Mutations in a minibinder against a MarR transcriptional regulator

Our target was a member of the MarR family of transcriptional regulators. The site consisted mainly of two helices and the loop between them, with an arginine contributed by a nearby strand. All the structures and outcomes here were predicted by a computer model, and none was tested experimentally.

The target had this sequence: MAGAKHSLMKTILPIELIRRLDPSDSLSASTVLMLLYIMQYPDSTIKKLEQVTEMTRSSASRHILVLTERGDKARARVGLGLVSTYEDAEDARVKRVKLTSKGERLLADITKIMET

The binder, 86 residues long, started as: MSEFEKLQAEGKRRFREIKETSTLEEFTERFARFLEEVKREARRRRIDSQKTNDFLVDLTVEAKEVLRLMAASGGKLGAAALAALR

Predicted starting complex, target first:
Amino acid sequence: MAGAKHSLMKTILPIELIRRLDPSDSLSASTVLMLLYIMQYPDSTIKKLEQVTEMTRSSASRHILVLTERGDKARARVGLGLVSTYEDAEDARVKRVKLTSKGERLLADITKIMET
Amino acid sequence: MSEFEKLQAEGKRRFREIKETSTLEEFTERFARFLEEVKREARRRRIDSQKTNDFLVDLTVEAKEVLRLMAASGGKLGAAALAALR
């Protein structure tokens, strides 16, 4: 019976931790979802992330840019510095996404919430 | 067969069992535990983490469709839906 009356706090608090990193308070749910999948599946290709998030290439690229240090210049979005992209070792045309040190610290904080 | 191919075959069999035997209420927790078990086994077998995670993403893509179909069909998959997901 405890499961049927679960608090949503384990969902709410990770989202609040992520939102606090964006001073404009305009971080979209899609950007949050993208970050969580990158955390769950480190070093995924952008194509795999498109598939699991069901985003178009341009949409996925835009959300990933917001998560990088550079941000999305076209939309004047300051980058959060949580992820970085890099070339696949076997095919330079393939891009993969990993967490930065800042992203890893955020993951550790989220993990502590989920473990309580 | 490579260690990765063995892991994939074992994972697909196990995931099929989870799909066949879970209700909607059970599926999310069983799937989450299953993913962690695959990760642990891949590490134990020294399988490349990129290959492992690519496989886990494929499973998650399918799990999202399983949940949608379970919700649409009253909480459990029928035989026709199971066949279509293969």
């Amino acid at each position: 019976m405890a499961g049927a009356k679960h608090s949503l706090m384990k969902t709410i608090l990770p989202i609040e931790l992520i939102r606090r990193l964006d001073p404009s308070d305009s971080l979209s749910a899609s950007t949050v979802l993208m970050l969580l999948y990158i955390m769950q599946y480190p070093d995924s290709t952008i194509k795999k992330l498109e598939q699991v998030t069901e985003m178009t290439r341009s949409s996925a690229s835009r959300h990933i840019l917001v998560l990088t240090e550079r941000g999305d210049k076209a939309r004047a979005r300051v980058g959060l510095g949580l992820v970085s992209t890099y070339e696949d070792a076997e095919d330079a045309r393939v891009k993969r996404v990993k967490l930065t040190s800042k992203g890893e610290r955020l993951l550790a904080d989220i993990t502590k919430i989920m473990e309580t | 067969m490579s260690e990765f191919e063995k892991l994939q075959a074992e994972g697909k069999r196990r995931f099929r069992e989870i799909k066949e035997t879970s209700t909607l209420e059970e599926f999310t927790e069983r799937f989450a535990r299953f993913l962690e078990e695959v990760k642990r086994e891949a590490r134990r077998r020294r399988i490349d983490s990129q290959k492992t995670n690519d496989f886990l993403v494929d499973l998650t893509v399918e799990a999202k469709e399983v949940l949608r179909l379970m919700a649409a069909s009253g909480g459990k998959l029928g035989a026709a839906a199971l066949a279509a997901l293969r």

In the starting model, the binder's third helix lay across Tyr41, Lys48 and Val52 of the target, and its second helix also reached Tyr41. Each variant was made from, and compared with, the best design up to that point, which I will call the parent sequence.

The first variant had isoleucine in place of Val57, a residue on the binder's third helix that rested against the target's Tyr41, Lys48 and Val52. The modelled interface was essentially unchanged, and the parent sequence stayed. Isoleucine touched the same residues, so there seemed to be room for its extra carbon, though no evident gain from it.

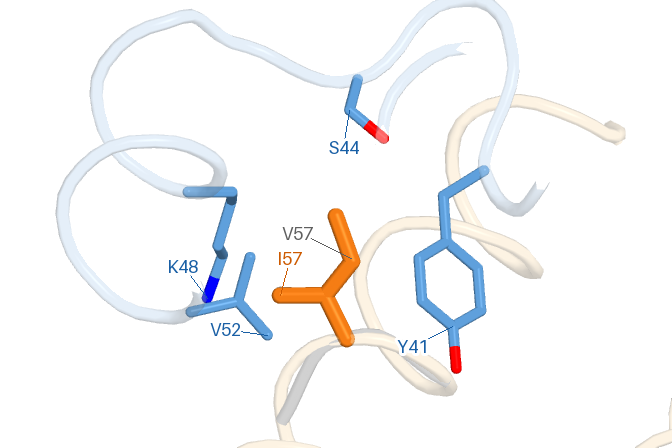
Isoleucine (orange) in place of the binder's Val57 (gray), with target residues Tyr41, Ser44, Lys48 and Val52 in blue. Dashes in these pictures mark polar contacts in a single prediction; only those that persist from model to model count as bonds in the text.

One turn along the helix, tyrosine went in place of Val61, which had sat against Gln51 and Val52 of the target. This was a far poorer predicted binder. It could not be placed on the target with confidence, so I can only suggest that the long aromatic side chain was too much for a space that had held valine.

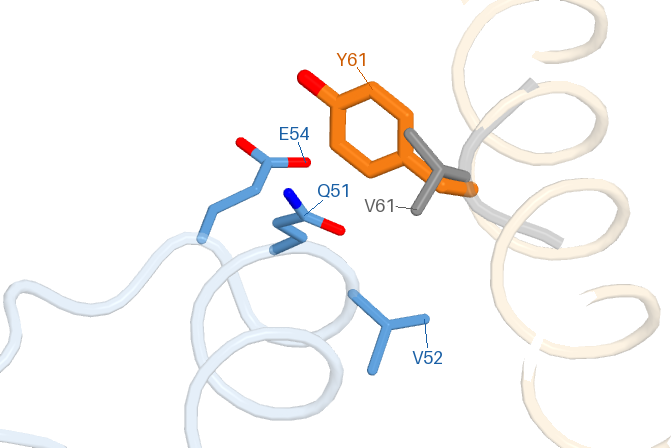
Tyrosine in place of Val61, laid onto the parent's pose, with target Gln51, Val52 and Glu54.

Next came phenylalanine in place of Thr60. The threonine had made a hydrogen bond to the target's Tyr41 while lying against both that residue and Val52. The modelled interface deteriorated sharply, leaving no dependable pose. Phenylalanine has no hydroxyl and is much larger, so lost hydrogen bonding and crowding were both plausible causes.

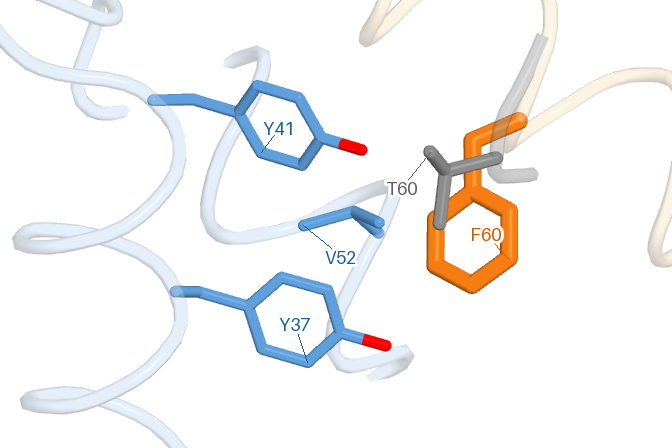
Phenylalanine in place of Thr60, with target Tyr37, Tyr41 and Val52.

Farther along, phenylalanine was put in place of Lys64, which had formed a salt bridge with the target's Glu54 and a hydrogen bond to the backbone of its Val52. The result was a poorer predicted binder, whose position on the target was uncertain. An uncharged ring can supply neither interaction, which probably accounted for the loss.

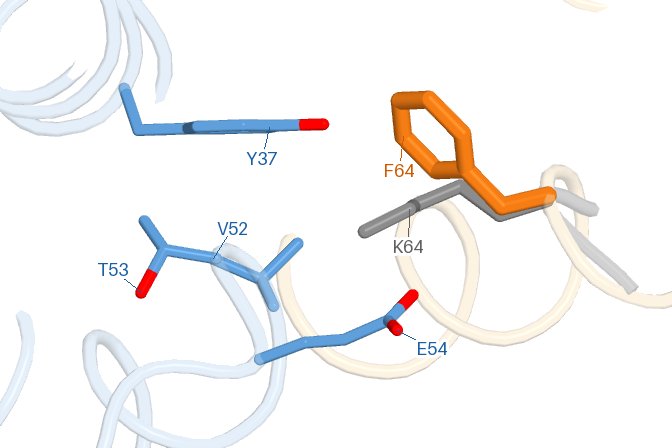
Phenylalanine in place of Lys64, laid onto the parent's pose, with target Tyr37, Val52, Thr53 and Glu54.

Another variant had valine in place of Lys64, the same lysine that reached the target's Val52 and Glu54. Here the modelled interface deteriorated severely, and no reliable arrangement emerged. With both a large and a small hydrophobic residue faring badly, the likely need was for lysine's positively charged, hydrogen-bonding tip.

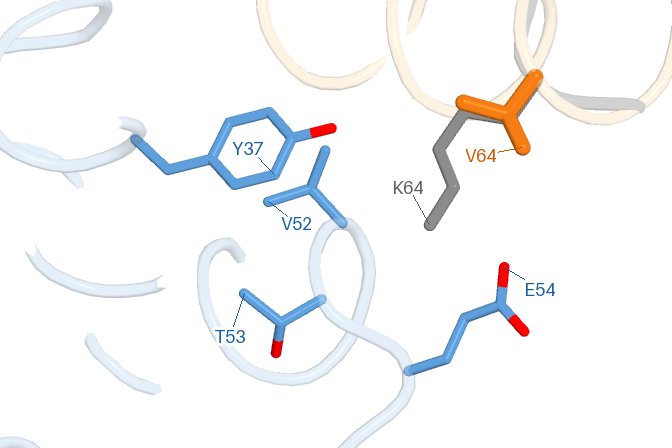
Valine in place of Lys64, laid onto the parent's pose, with target Tyr37, Val52, Thr53 and Glu54.

Back toward the start of the helix, tyrosine went in place of Asn53. The asparagine had leaned on Tyr41 in the target's loop and hydrogen-bonded to the backbone of Pro42. This mutation gave a much poorer predicted binder, with no trustworthy placement. A short amide can reach a backbone at close quarters, and tyrosine presumably could not fit in the same way.

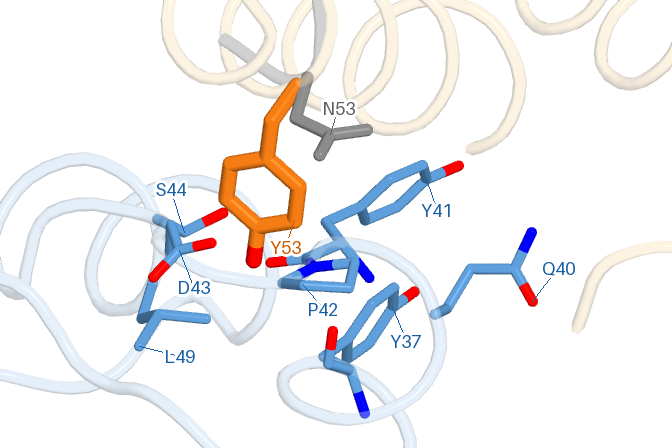
Tyrosine in place of Asn53, laid onto the parent's pose, with target residues including Gln40, Tyr41, Pro42, Asp43 and Ser44.

Then came glycine in place of Val57, the valine lying among the target's Tyr41, Lys48 and Val52. The modelled interface deteriorated, and the pose became uncertain. Removing the side chain probably left a gap in the middle of the interface, and glycine's flexibility may also have loosened the helix.

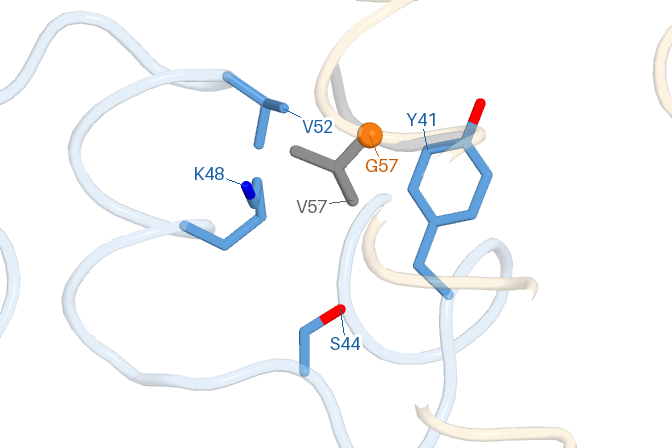
Glycine in place of Val57, with target Tyr41, Ser44, Lys48 and Val52.

Next door, phenylalanine was tried in place of Leu56, which had nestled against the target's Tyr41. The variant was a poorer predicted binder and could not be positioned reliably. Two aromatic rings can pair well, but they need suitable spacing and angles, which this position may not have offered.

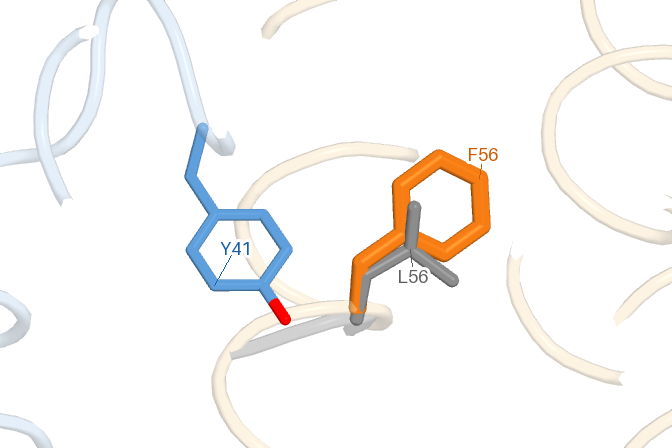
Phenylalanine in place of Leu56, with target Tyr41.

Still on the starting design, alanine went in place of Gln50. Near the beginning of the third helix, this glutamine had hydrogen-bonded to the target's Tyr86 and pressed against its Arg96. The modelled interface improved greatly, and the variant became the parent sequence. Alanine only grazed the target's Asp43 and Arg96, so new contacts did not explain the gain. Perhaps a small, helix-favoring residue let this end of the binder settle more easily, at the affordable cost of a hydrogen bond.

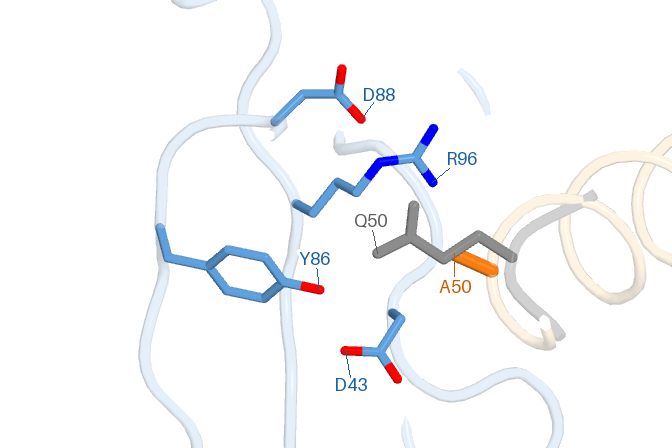
Alanine in place of Gln50, with target Asp43, Tyr86, Asp88 and Arg96.

With Ala50 carried forward, the next mutation was valine in place of Leu56, the leucine beside the target's Tyr41. It produced a far poorer predicted binder, for which no convincing pose was found. Valine is shorter and branches closer to the backbone, so it may have fallen short of the tyrosine, and it is also less comfortable in a helix.

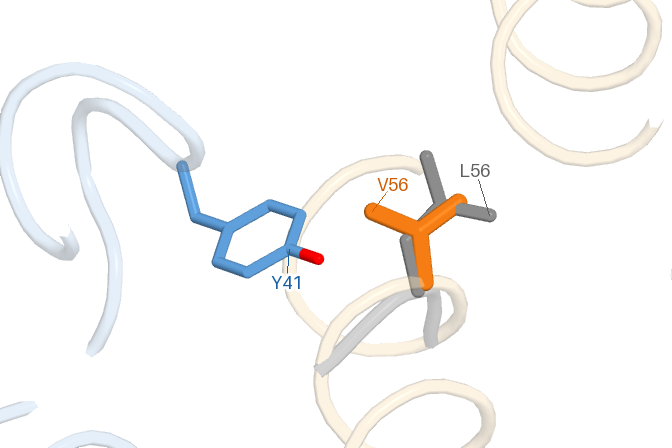
Valine in place of Leu56, with target Tyr41.

Phenylalanine in place of Leu56 was then tried on the Ala50 parent, again replacing the leucine that met the target's Tyr41. The modelled interface deteriorated. This time the ring did lie against Tyr41, and the binder's Asn53 gained packing against the target's Pro42, so the contacts offered no clear explanation. Taken together, the variants at position 56 suggested that leucine's particular shape mattered.

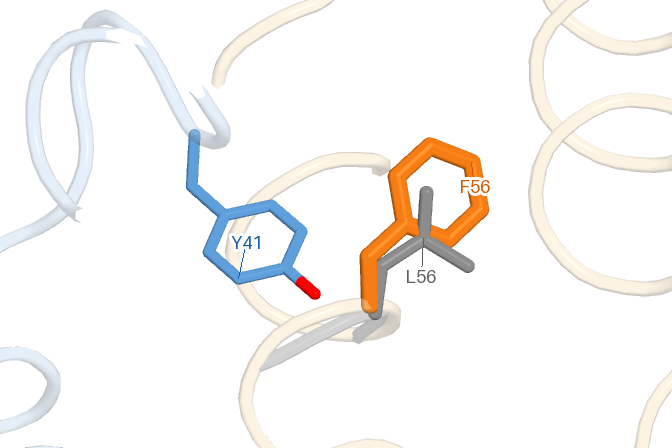
Phenylalanine in place of Leu56, shown beside target Tyr41.

Isoleucine in place of Val57 was also tried on the Ala50 parent, at the position touching the target's Tyr41, Lys48 and Val52. It made a better predicted binder and was kept in the parent sequence. Isoleucine had the same partners, but the binder's Ala50 now rested on the target's Asp43, and the binder's Asp54 gained a hydrogen bond to the target's backbone at Thr45. Since this mutation had made little difference earlier, its extra bulk apparently helped seat the helix only once position 50 was small.

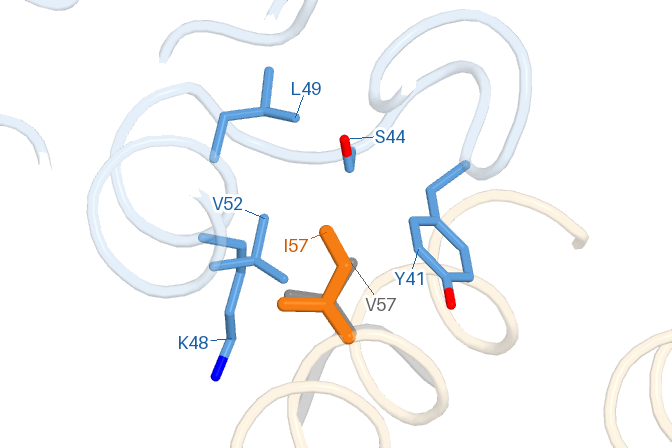
Isoleucine in place of Val57, with target Tyr41, Ser44, Lys48, Leu49 and Val52.

On the binder's second helix, valine went in place of Leu35, which in this parent only brushed the target's Gln40 and Tyr41. The modelled interface improved, so Val35 joined Ala50 and Ile57 in the parent sequence. Although smaller, valine made fuller contact with Tyr41. Its compact shape may have fitted more neatly beside the ring.

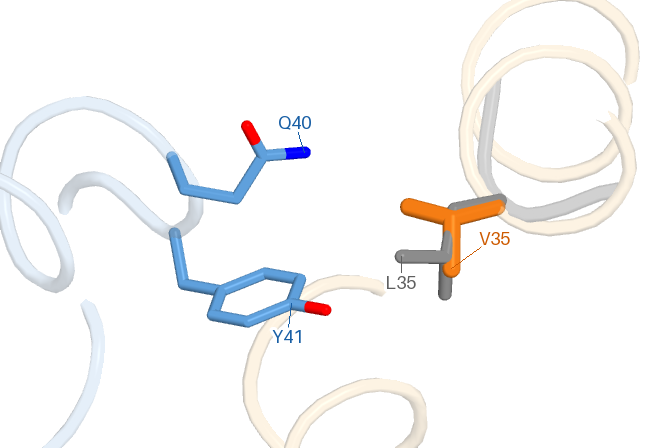
Valine in place of Leu35, with target Gln40 and Tyr41.

The next variant had leucine in place of Ala50, which was lying against the target's Asp43. It was a much poorer predicted binder. Leucine contacted both Asp43 and Arg96, and the binder's Thr60 picked up the target's Tyr37, but the binder's Asp54 lost its hydrogen bond to the Thr45 backbone. Glutamine and leucine had each pressed on Arg96 and each fared far worse than alanine, which pointed to size as the problem at this position.

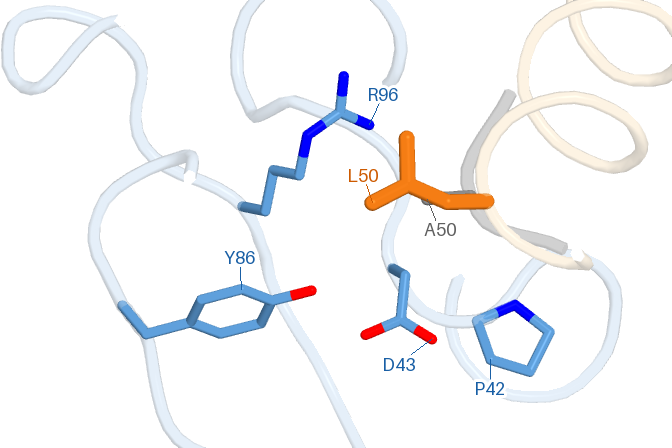
Leucine in place of Ala50, with target Pro42, Asp43, Tyr86 and Arg96.

Threonine was then put in place of Asp54. Besides bonding to the target's Thr45 backbone, this aspartate had lain against its Lys48 and formed a salt bridge with its Arg96. The modelled interface deteriorated badly. Threonine kept no consistent contact with the target and the binder shifted, with its Ala50, Thr60 and Val61 losing their packing against the target's Asp43, Tyr41 and Gln51, respectively. The negatively charged aspartate had probably helped hold the whole helix in register.

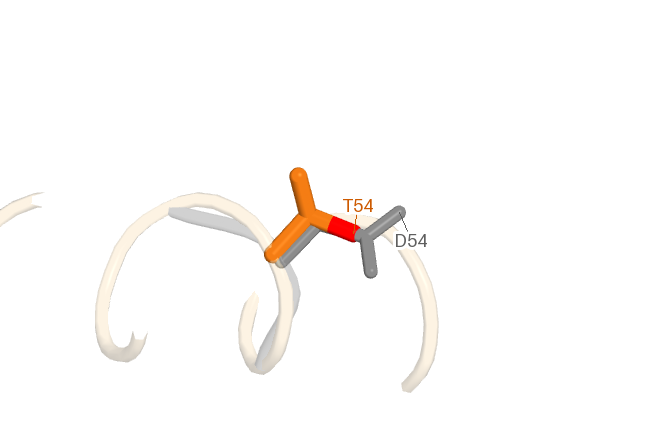
Threonine in place of Asp54, with the parent binder laid onto the variant's pose and no target residue near enough to draw.

On the second helix again, arginine went in place of Lys39, which had hydrogen-bonded to the backbone of the target's Gln40 and run alongside its Tyr41. The outcome was a poorer predicted binder. Arginine kept the hydrogen bond, and the binder's Ile57 gained contact with the target's Leu49, but neither the arginine nor Val35 lay against Tyr41. The binder also lost the Ala50 contact with Asp43 and the Asp54 bond to Thr45. The charge was the same, so arginine's broader tip may have disturbed the fit.

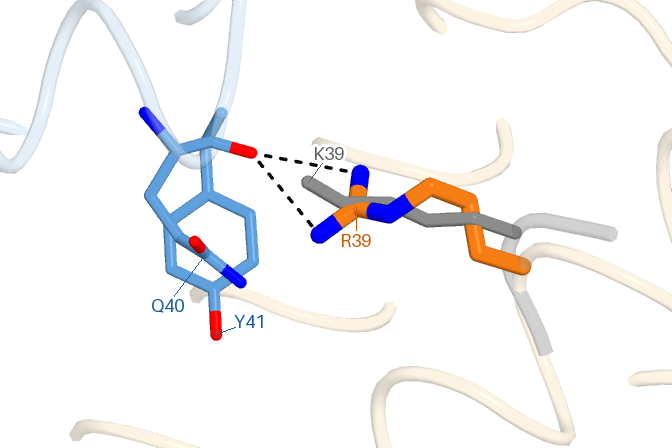
Arginine in place of Lys39, with target Gln40 and Tyr41.

The best design overall therefore had valine in place of Leu35, alanine in place of Gln50 and isoleucine in place of Val57. It was a far better predicted binder than the starting design, and its interface was modelled with confidence.

Its sequence was: MSEFEKLQAEGKRRFREIKETSTLEEFTERFARFVEEVKREARRRRIDSAKTNDFLIDLTVEAKEVLRLMAASGGKLGAAALAALR

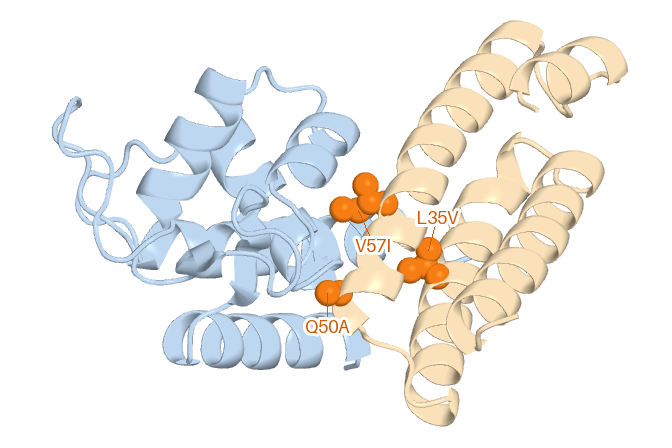
The final complex, with the target in pale blue, the binder in pale orange and the mutated side chains Val35, Ala50 and Ile57 as orange spheres.

So what did this target want from a binder? The predictions favored a close fit around its Tyr41 and Val52, made largely by modest aliphatic side chains: valine at binder positions 35 and 61, leucine at 56, and isoleucine at 57 when paired with a small alanine at 50. They also favored residues that could lie against Tyr41 while making hydrogen bonds, as the binder's Lys39 and Asn53 did to the target's backbone and its Thr60 did to the tyrosine itself.

Around that center, the predictions favored complementary charges, especially the binder's Asp54 facing the target's Arg96 and its Lys64 facing Glu54. In the final model, the binder's Asp58 and Arg68 also formed salt bridges with the target's Lys48 and Glu54, respectively, and its Glu36 hydrogen-bonded to the target's Gln40, although those positions were never varied. The things to avoid were aromatic rings along the contact face of the third helix, bulk at position 50, shorter side chains at 56 and 57, arginine at 39, and loss of the charge at 54 or 64.